# Editing a nanobody against an ArsR/SmtB transcription factor

Target, an ArsR/SmtB family metalloregulator from Bacillota: MDKIKILKALSDNTRLSILNLLNGEKLCVCEIEAILDNTQSNISRHLAKLKEADLILSTKYAQWVHYELNYELLQKHQFIKILLEEIKDDDYYRTQIEKIEKYKIEDSKCNDKVS

Starting nanobody: QVQLVESGGGLVQPGGSLRLSCAASGSLFAINTMGWYRQAPGKQRELVAHIDSDDFPDYADSVKGRFTISRDNAKNTVYLQMNSLKPEDTAVYYCNEARGGYGPNGRGADSPYNSWGQGTQVTVSS

Here is the predicted structure of the unmutated complex.
Amino acid sequence: MDKIKILKALSDNTRLSILNLLNGEKLCVCEIEAILDNTQSNISRHLAKLKEADLILSTKYAQWVHYELNYELLQKHQFIKILLEEIKDDDYYRTQIEKIEKYKIEDSKCNDKVS
Amino acid sequence: QVQLVESGGGLVQPGGSLRLSCAASGSLFAINTMGWYRQAPGKQRELVAHIDSDDFPDYADSVKGRFTISRDNAKNTVYLQMNSLKPEDTAVYYCNEARGGYGPNGRGADSPYNSWGQGTQVTVSS
């Protein structure tokens, strides 16, 4: 069932953190790794689970992959949108969003195409 | 308030086994990564094992093949089964619940969003 797969994908703090960062943003793997301070293998495994649940989309440009929320899925399942808005009130998730501007302002190893 | 209580430590001979338990209260245990760290006297605390909410484990090289981490979300408990114990495994073992990262920059260990137990002593000696 689509909702059960979605709920299982949402039931992890690292995956919720990733979705929080992508809410209104398009980020590459190295930006997510730097913001969350996790290993690349850990982040990639969680990204794969989110993609399997159709919660995120990936686009491959040359040598890197970047990710964004699947807004079509969020339109079908409004509870996901409401959840993501509610977690913004938690200090842990809010401080992670604040790191996005710092990382994107500085030259990033995997962010050349954004400019 | 998250509280973590370790148990199962003790004195054991080389080659022996122990099973550590860590009971969590006041937490969203099932969605967080749980882990075991250890600290020998005069040494820095080191990661032993961690297990994410999907039951996917990861181990320090020094314990691979000898230690097994597992979790029981119904009991809010994480376990460390330690087999083939060696004197260098002697340490205080700490349970950890992580919301922060544990990657190369080390910010997870110092994060105010991580919780630690009081520790349980494991001594491997003849």

The site on the target spans Ser11 to Arg15, Ala34 to Thr39, a helix bearing Asn42, Arg45, His46 and Lys49, and a helical patch around Tyr92. The binder meets it with all three binding loops, CDR1, CDR2 and CDR3. Numbering is sequential along each chain and follows no antibody scheme.

Every structure and binding outcome here is computed, not measured. Each trial edits the best design so far, called the template.

## Trial 1: I31F and Y102F

Q: Which is predicted to bind more tightly, the I31F/Y102F variant or the starting template?

A: The variant, which becomes the template. Binder Phe31 keeps isoleucine's contact with target Ser11 and backbone hydrogen bond to Asn13, but no longer rests against Asp12. Binder Phe102 keeps its backbone bond to target Asp37 and now lies against Asn38, Thr39 and Asn42. Binder Arg99 loses a salt bridge to target Asp90. Better ring packing may explain the gain, but this trial cannot credit either edit alone.

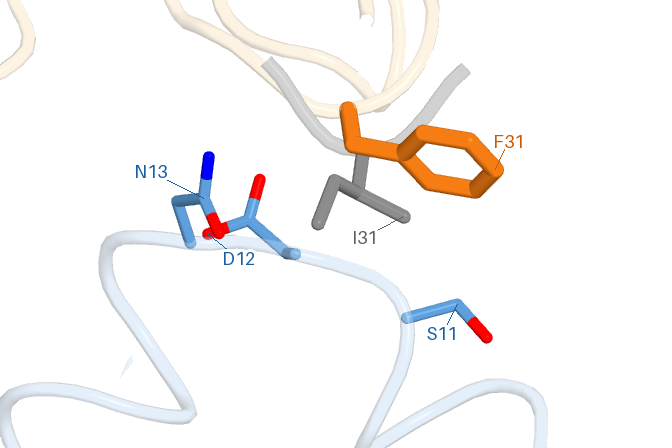
I31F beside target Ser11, Asp12 and Asn13, with the old side chain gray, the new one orange and target residues blue. The close-ups each come from a single predicted structure, whose polar contacts are dashed; some don't hold up in repeat predictions, and the text doesn't count them.

## Trial 2: F56V and G100W

Q: Do F56V and G100W make the binder less effective?

A: Yes, far less effective in the prediction. In the template, binder Phe56 leans on target Arg45, and binder Gly100 grazes target Leu36 and Asp37. The variant cannot be placed reliably. Losing a ring in CDR2 or crowding CDR3 with tryptophan could be responsible.

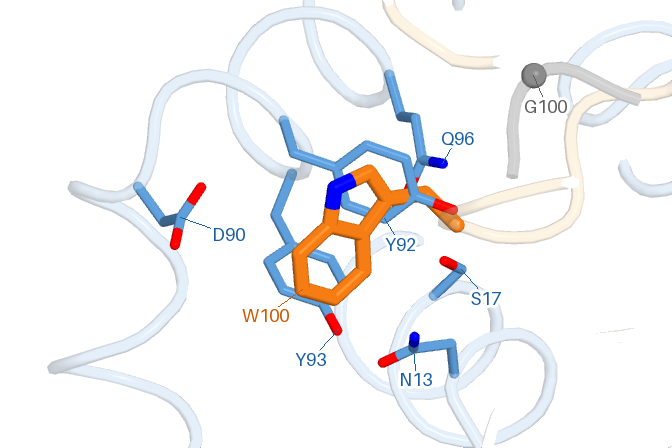
G100W laid onto the template's pose, near target Asn13, Tyr92 and Gln96.

## Trial 3: R107Y

Q: Does R107Y reduce binding?

A: Yes, predicted binding falls. In CDR3, Arg107 hydrogen-bonds to target Tyr103 and the Ala34 backbone. Tyrosine keeps only the packing and backbone bond with target Asp37. Contacts shift elsewhere too: CDR2 gains polar links, while binder Arg99 loses its bond to target Tyr92. A rigid ring may fit here less well than a flexible chain.

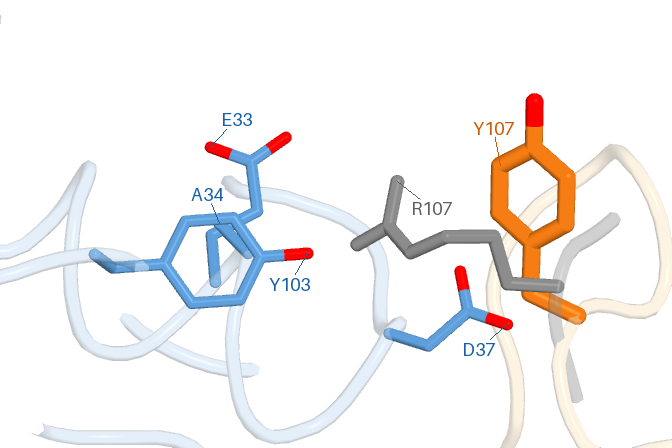
R107Y beside target Ala34, Asp37 and Tyr103.

## Trial 4: D55G and F56Y

Q: Are D55G and F56Y tolerated without loss of affinity?

A: Yes, and predicted affinity improves, so both join the template. Binder position 55 has no lasting target contact before or after, and Tyr56 rests against target Arg45 as phenylalanine does. Aromatic rings generally suit arginine's flat, charged end, but the unchanged contacts do not explain the gain.

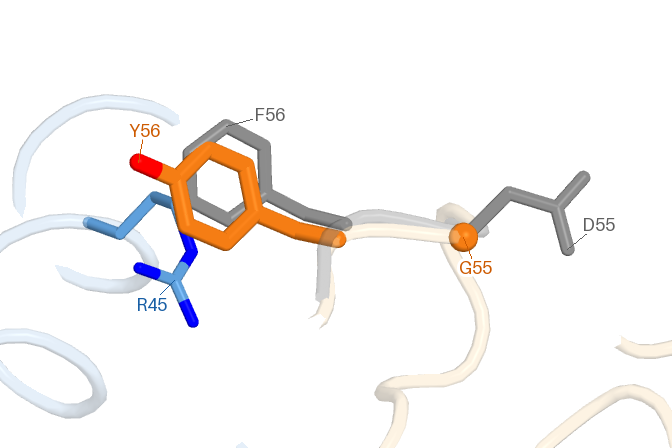
F56Y and D55G with target Arg45.

## Trial 5: D58Q

Q: Which is predicted to bind more tightly, the D58Q variant or the template?

A: The template, by a wide margin. Binder Asp58 only brushes target Thr39 and Ser41, whereas glutamine hydrogen-bonds to Thr39 and presses against Asn42. However, binder Phe31 and Phe102 lose their backbone bonds to target Asn13 and Asp37, respectively. The new local contacts may come at the cost of how the whole binder sits.

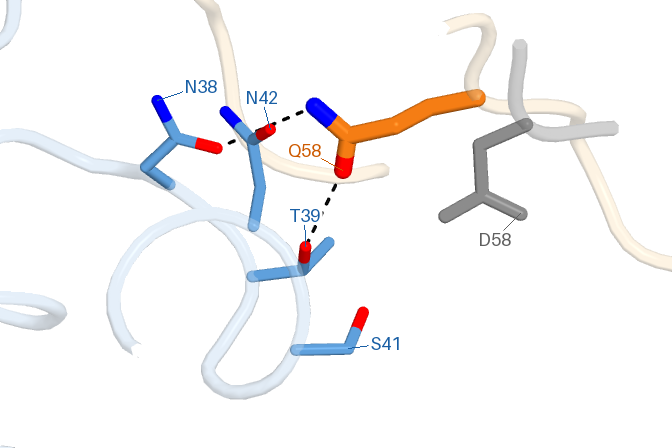
D58Q beside target Thr39, Ser41 and Asn42.

## Trial 6: D52Y

Q: Does D52Y make the binder less effective?

A: Yes, it is predicted to be much less effective. In CDR2, Asp52 forms a salt bridge with target Arg45 and lies against His46. With tyrosine, no dependable binding arrangement emerges. A large neutral ring probably suits this basic patch poorly, through its size, the missing charge or both.

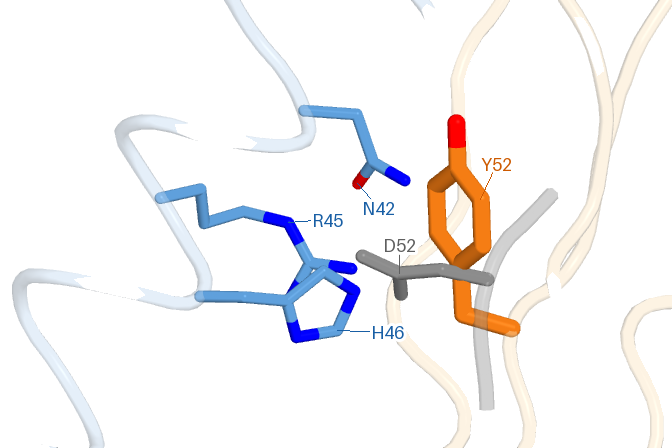
D52Y beside target Asn42, Arg45 and His46.

## Trial 7: N32T and D54G

Q: Do N32T and D54G reduce binding?

A: Yes, predicted binding drops sharply. Binder Asn32 hydrogen-bonds to target Asn13, which threonine hardly reaches. Binder Asp54, although near the like-charged target Asp12, forms salt bridges with target Arg15 and Lys49, and glycine gives up both. Either loss could account for the drop.

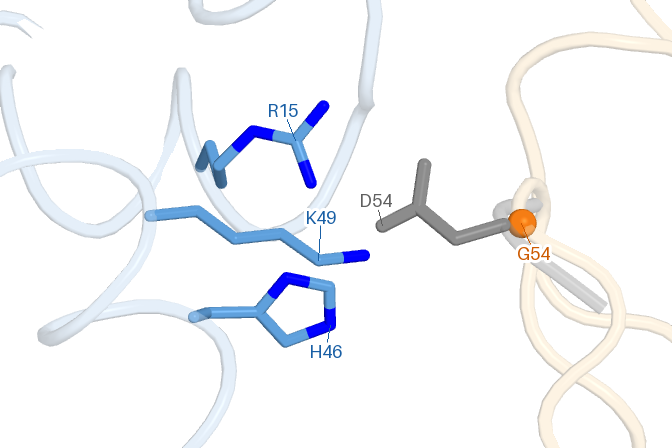
D54G beside target Arg15, His46 and Lys49.

## Trial 8: H50V

Q: Is H50V tolerated without loss of affinity?

A: Yes, and computed affinity rises, so Val50 enters the template. Neither histidine nor valine at this CDR2 position holds a steady target contact. The only new feature is that binder Arg107 approaches the like-charged target Lys99, so the contacts leave the improvement unexplained.

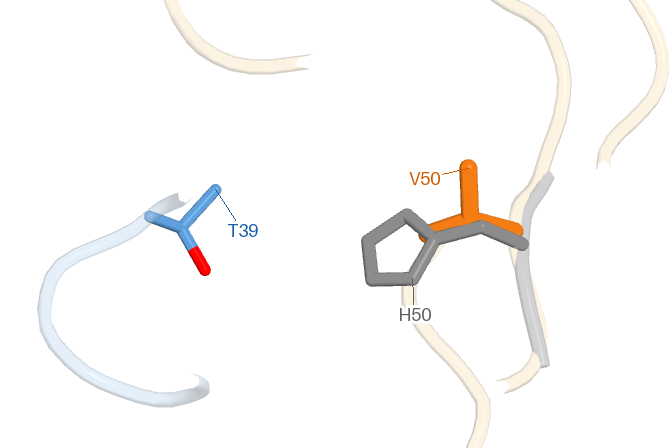
H50V with target Thr39.

## Trial 9: D58N and Y113S

Q: Which is predicted to bind more tightly, the D58N/Y113S variant or the template?

A: The template, by far. Its Asp58 lightly touches target Thr39 and Ser41, and its Tyr113 in CDR3 rests on target Tyr92. The variant finds no convincing position on the target. It removes a charge and an aromatic contact together, so their effects cannot be separated.

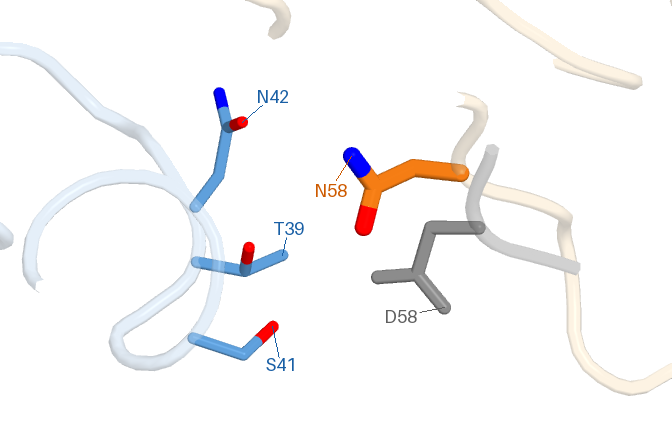
D58N beside target Thr39, Ser41 and Asn42.

## Trial 10: P104F

Q: Does P104F make the binder less effective?

A: Yes, modelled binding is far weaker. Binder Pro104 just skims target Asp37 and Asn38. Phenylalanine settles against target Thr39, a contact binder Phe102 loses. Binder Gly103 and Asn105 also lose their backbone bonds to target Asp37, although binder Arg107 gains a salt bridge to it. Proline probably helps by shaping the CDR3 turn.

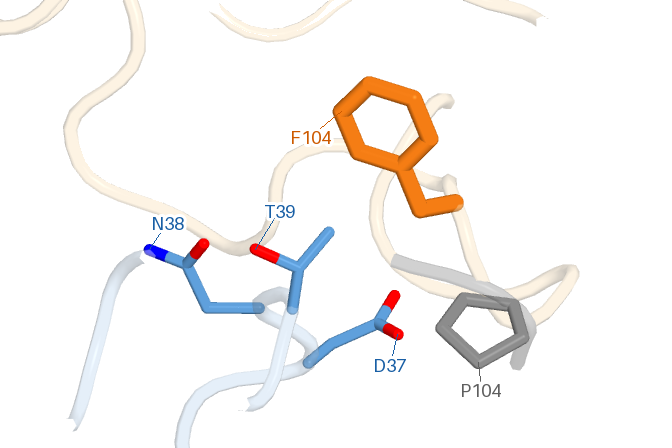
P104F beside target Asp37, Asn38 and Thr39.

## Trial 11: S53D and G101E

Q: Do S53D and G101E reduce binding?

A: Yes, predicted binding falls steeply, and the variant's placement is uncertain. Binder Ser53 hydrogen-bonds to target Asp12, and binder Gly101 grazes target Leu36, Asp37 and Asn38. Each edit puts a negative charge near a target aspartate, so repulsion is plausible, as is crowding where the glycine sits.

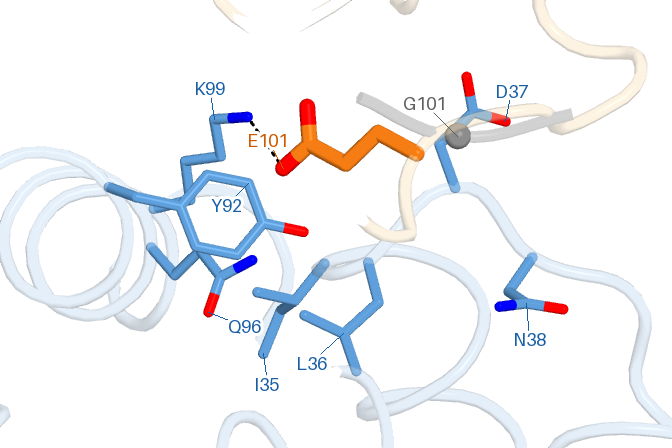
G101E beside target Leu36, Asp37 and Asn38.

## Trial 12: D52N and R99Y

Q: Are D52N and R99Y tolerated without loss of affinity?

A: No, much predicted affinity is lost, and no reliable complex emerges. In this template, binder Asp52 only lightly meets target Asn42, Arg45 and His46. Binder Arg99 lies against target Tyr92 and bonds to it through its own backbone. Neutralizing the acid near a basic patch or altering the fit at target Tyr92 could each be costly.

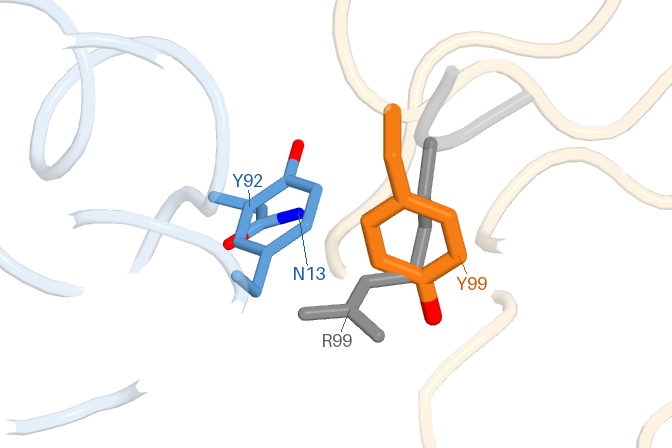
R99Y beside target Asn13 and Tyr92.

## Trial 13: R99D and R107Y

Q: Which is predicted to bind more tightly, the R99D/R107Y variant or the template?

A: The template, by a large margin. Its Arg99 engages target Tyr92, and its Arg107 bonds to target Ala34, Ile35, Asp37 and Tyr103. The variant has no trustworthy placement. R107Y alone is unfavorable on an earlier template, and a short acid at binder position 99 may add to that cost.

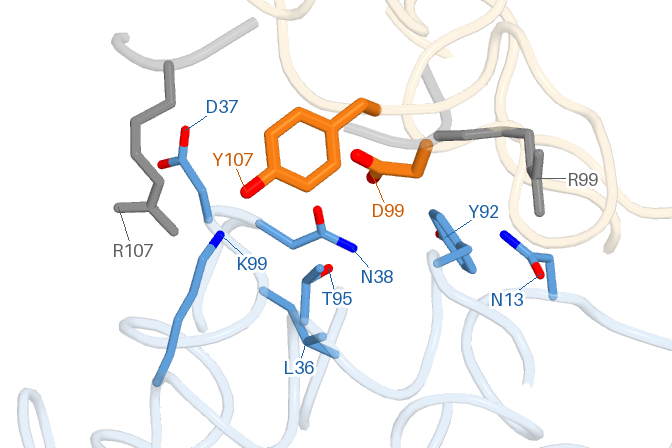
R107Y and R99D laid onto the template's pose, near target Asp37, Tyr92 and Lys99.

## Trial 14: D52Y and R99S

Q: Do D52Y and R99S make the binder less effective?

A: Yes, far less effective by prediction, with no well-defined complex. The edits replace binder Asp52, at the edge of target Arg45 and His46, and shorten binder Arg99, which lies on target Tyr92. D52Y alone causes a large drop in trial 6, so this result says little about serine.

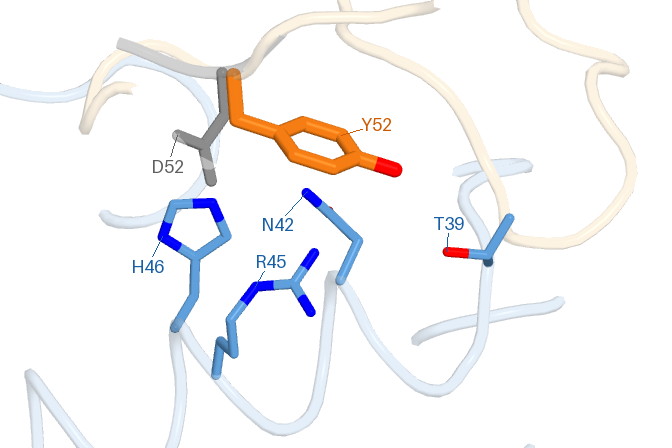
D52Y laid onto the template's pose, near target Asn42, Arg45 and His46.

## Trial 15: R107M

Q: Does R107M reduce binding?

A: No, predicted binding roughly holds, and the template keeps Arg107. Methionine retains the backbone bond to target Asp37, but gives up the packing there and the hydrogen bonds to Ala34, Ile35 and Tyr103. It also removes a positive charge near target Lys99. These effects may cancel, or arginine's extra bonds may be worth little.

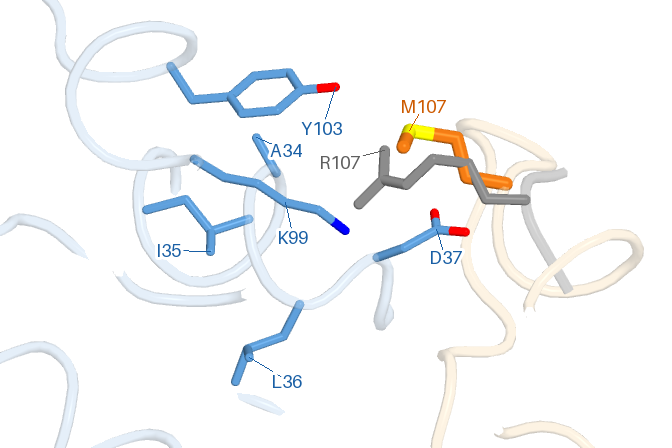
R107M beside target Ala34, Ile35, Asp37, Lys99 and Tyr103.

## Trial 16: F102Y

Q: Is F102Y tolerated without loss of affinity?

A: Yes, predicted affinity is about unchanged, and the template keeps Phe102. Both rings lie against target Asn38 and Asn42, and the backbone bond to Asp37 persists. Tyrosine trades contact with target Thr39 for a hydrogen bond to Asn42. This reversal suggests that I31F matters more in trial 1, though the template has since changed.

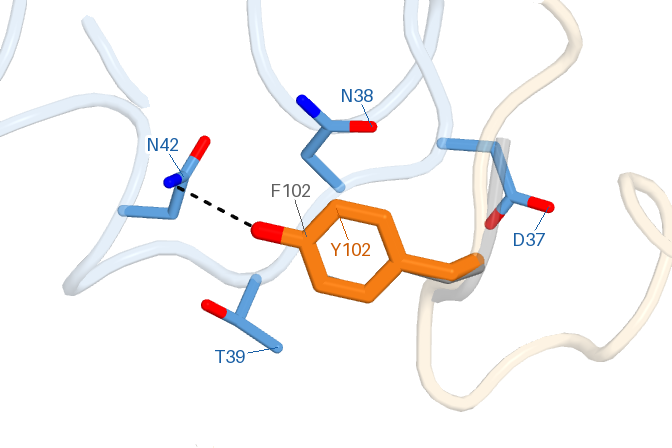
F102Y beside target Asp37, Asn38, Thr39 and Asn42.

## The best design

The best design is the template from trial 8, carrying I31F, H50V, D55G, F56Y and Y102F. It is predicted to bind far better than the start, and its interface is modelled with confidence.

Final sequence: QVQLVESGGGLVQPGGSLRLSCAASGSLFAFNTMGWYRQAPGKQRELVAVIDSDGYPDYADSVKGRFTISRDNAKNTVYLQMNSLKPEDTAVYYCNEARGGFGPNGRGADSPYNSWGQGTQVTVSS

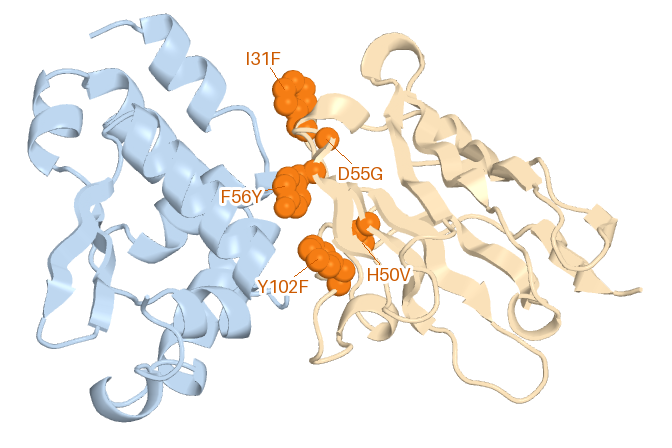
The final complex, with the target pale blue, the binder pale orange and side chains that differ from the start as orange spheres.

## What this target wants from a binder

The predictions favor a CDR3 whose backbone grips target Asp37 through binder positions 102, 103, 105 and 107, with Pro104 apparently shaping the turn. Phenylalanine or tyrosine serves at 102, and flexible arginine or methionine at 107. Binder Arg99 and Tyr113 cover target Tyr92, though neither is tested alone.

In CDR1, they favor Phe31 against target Ser11, with its backbone bonded to Asn13. In CDR2, they favor small acids at 52 and 54 facing target Arg45, Arg15 and Lys49, serine at 53 for target Asp12, and an aromatic ring at 56 against target Arg45. Binder Val50 helps without steady contact.

They disfavor aromatic replacements at binder positions 52, 104 and 107, and glutamine in place of Asp58. Paired edits also caution against enlarging binder Gly100 or Gly101 and against adding acids near target Asp12 or Asp37. A new contact appears to be a poor trade when it costs the backbone bonds to target Asn13 and Asp37.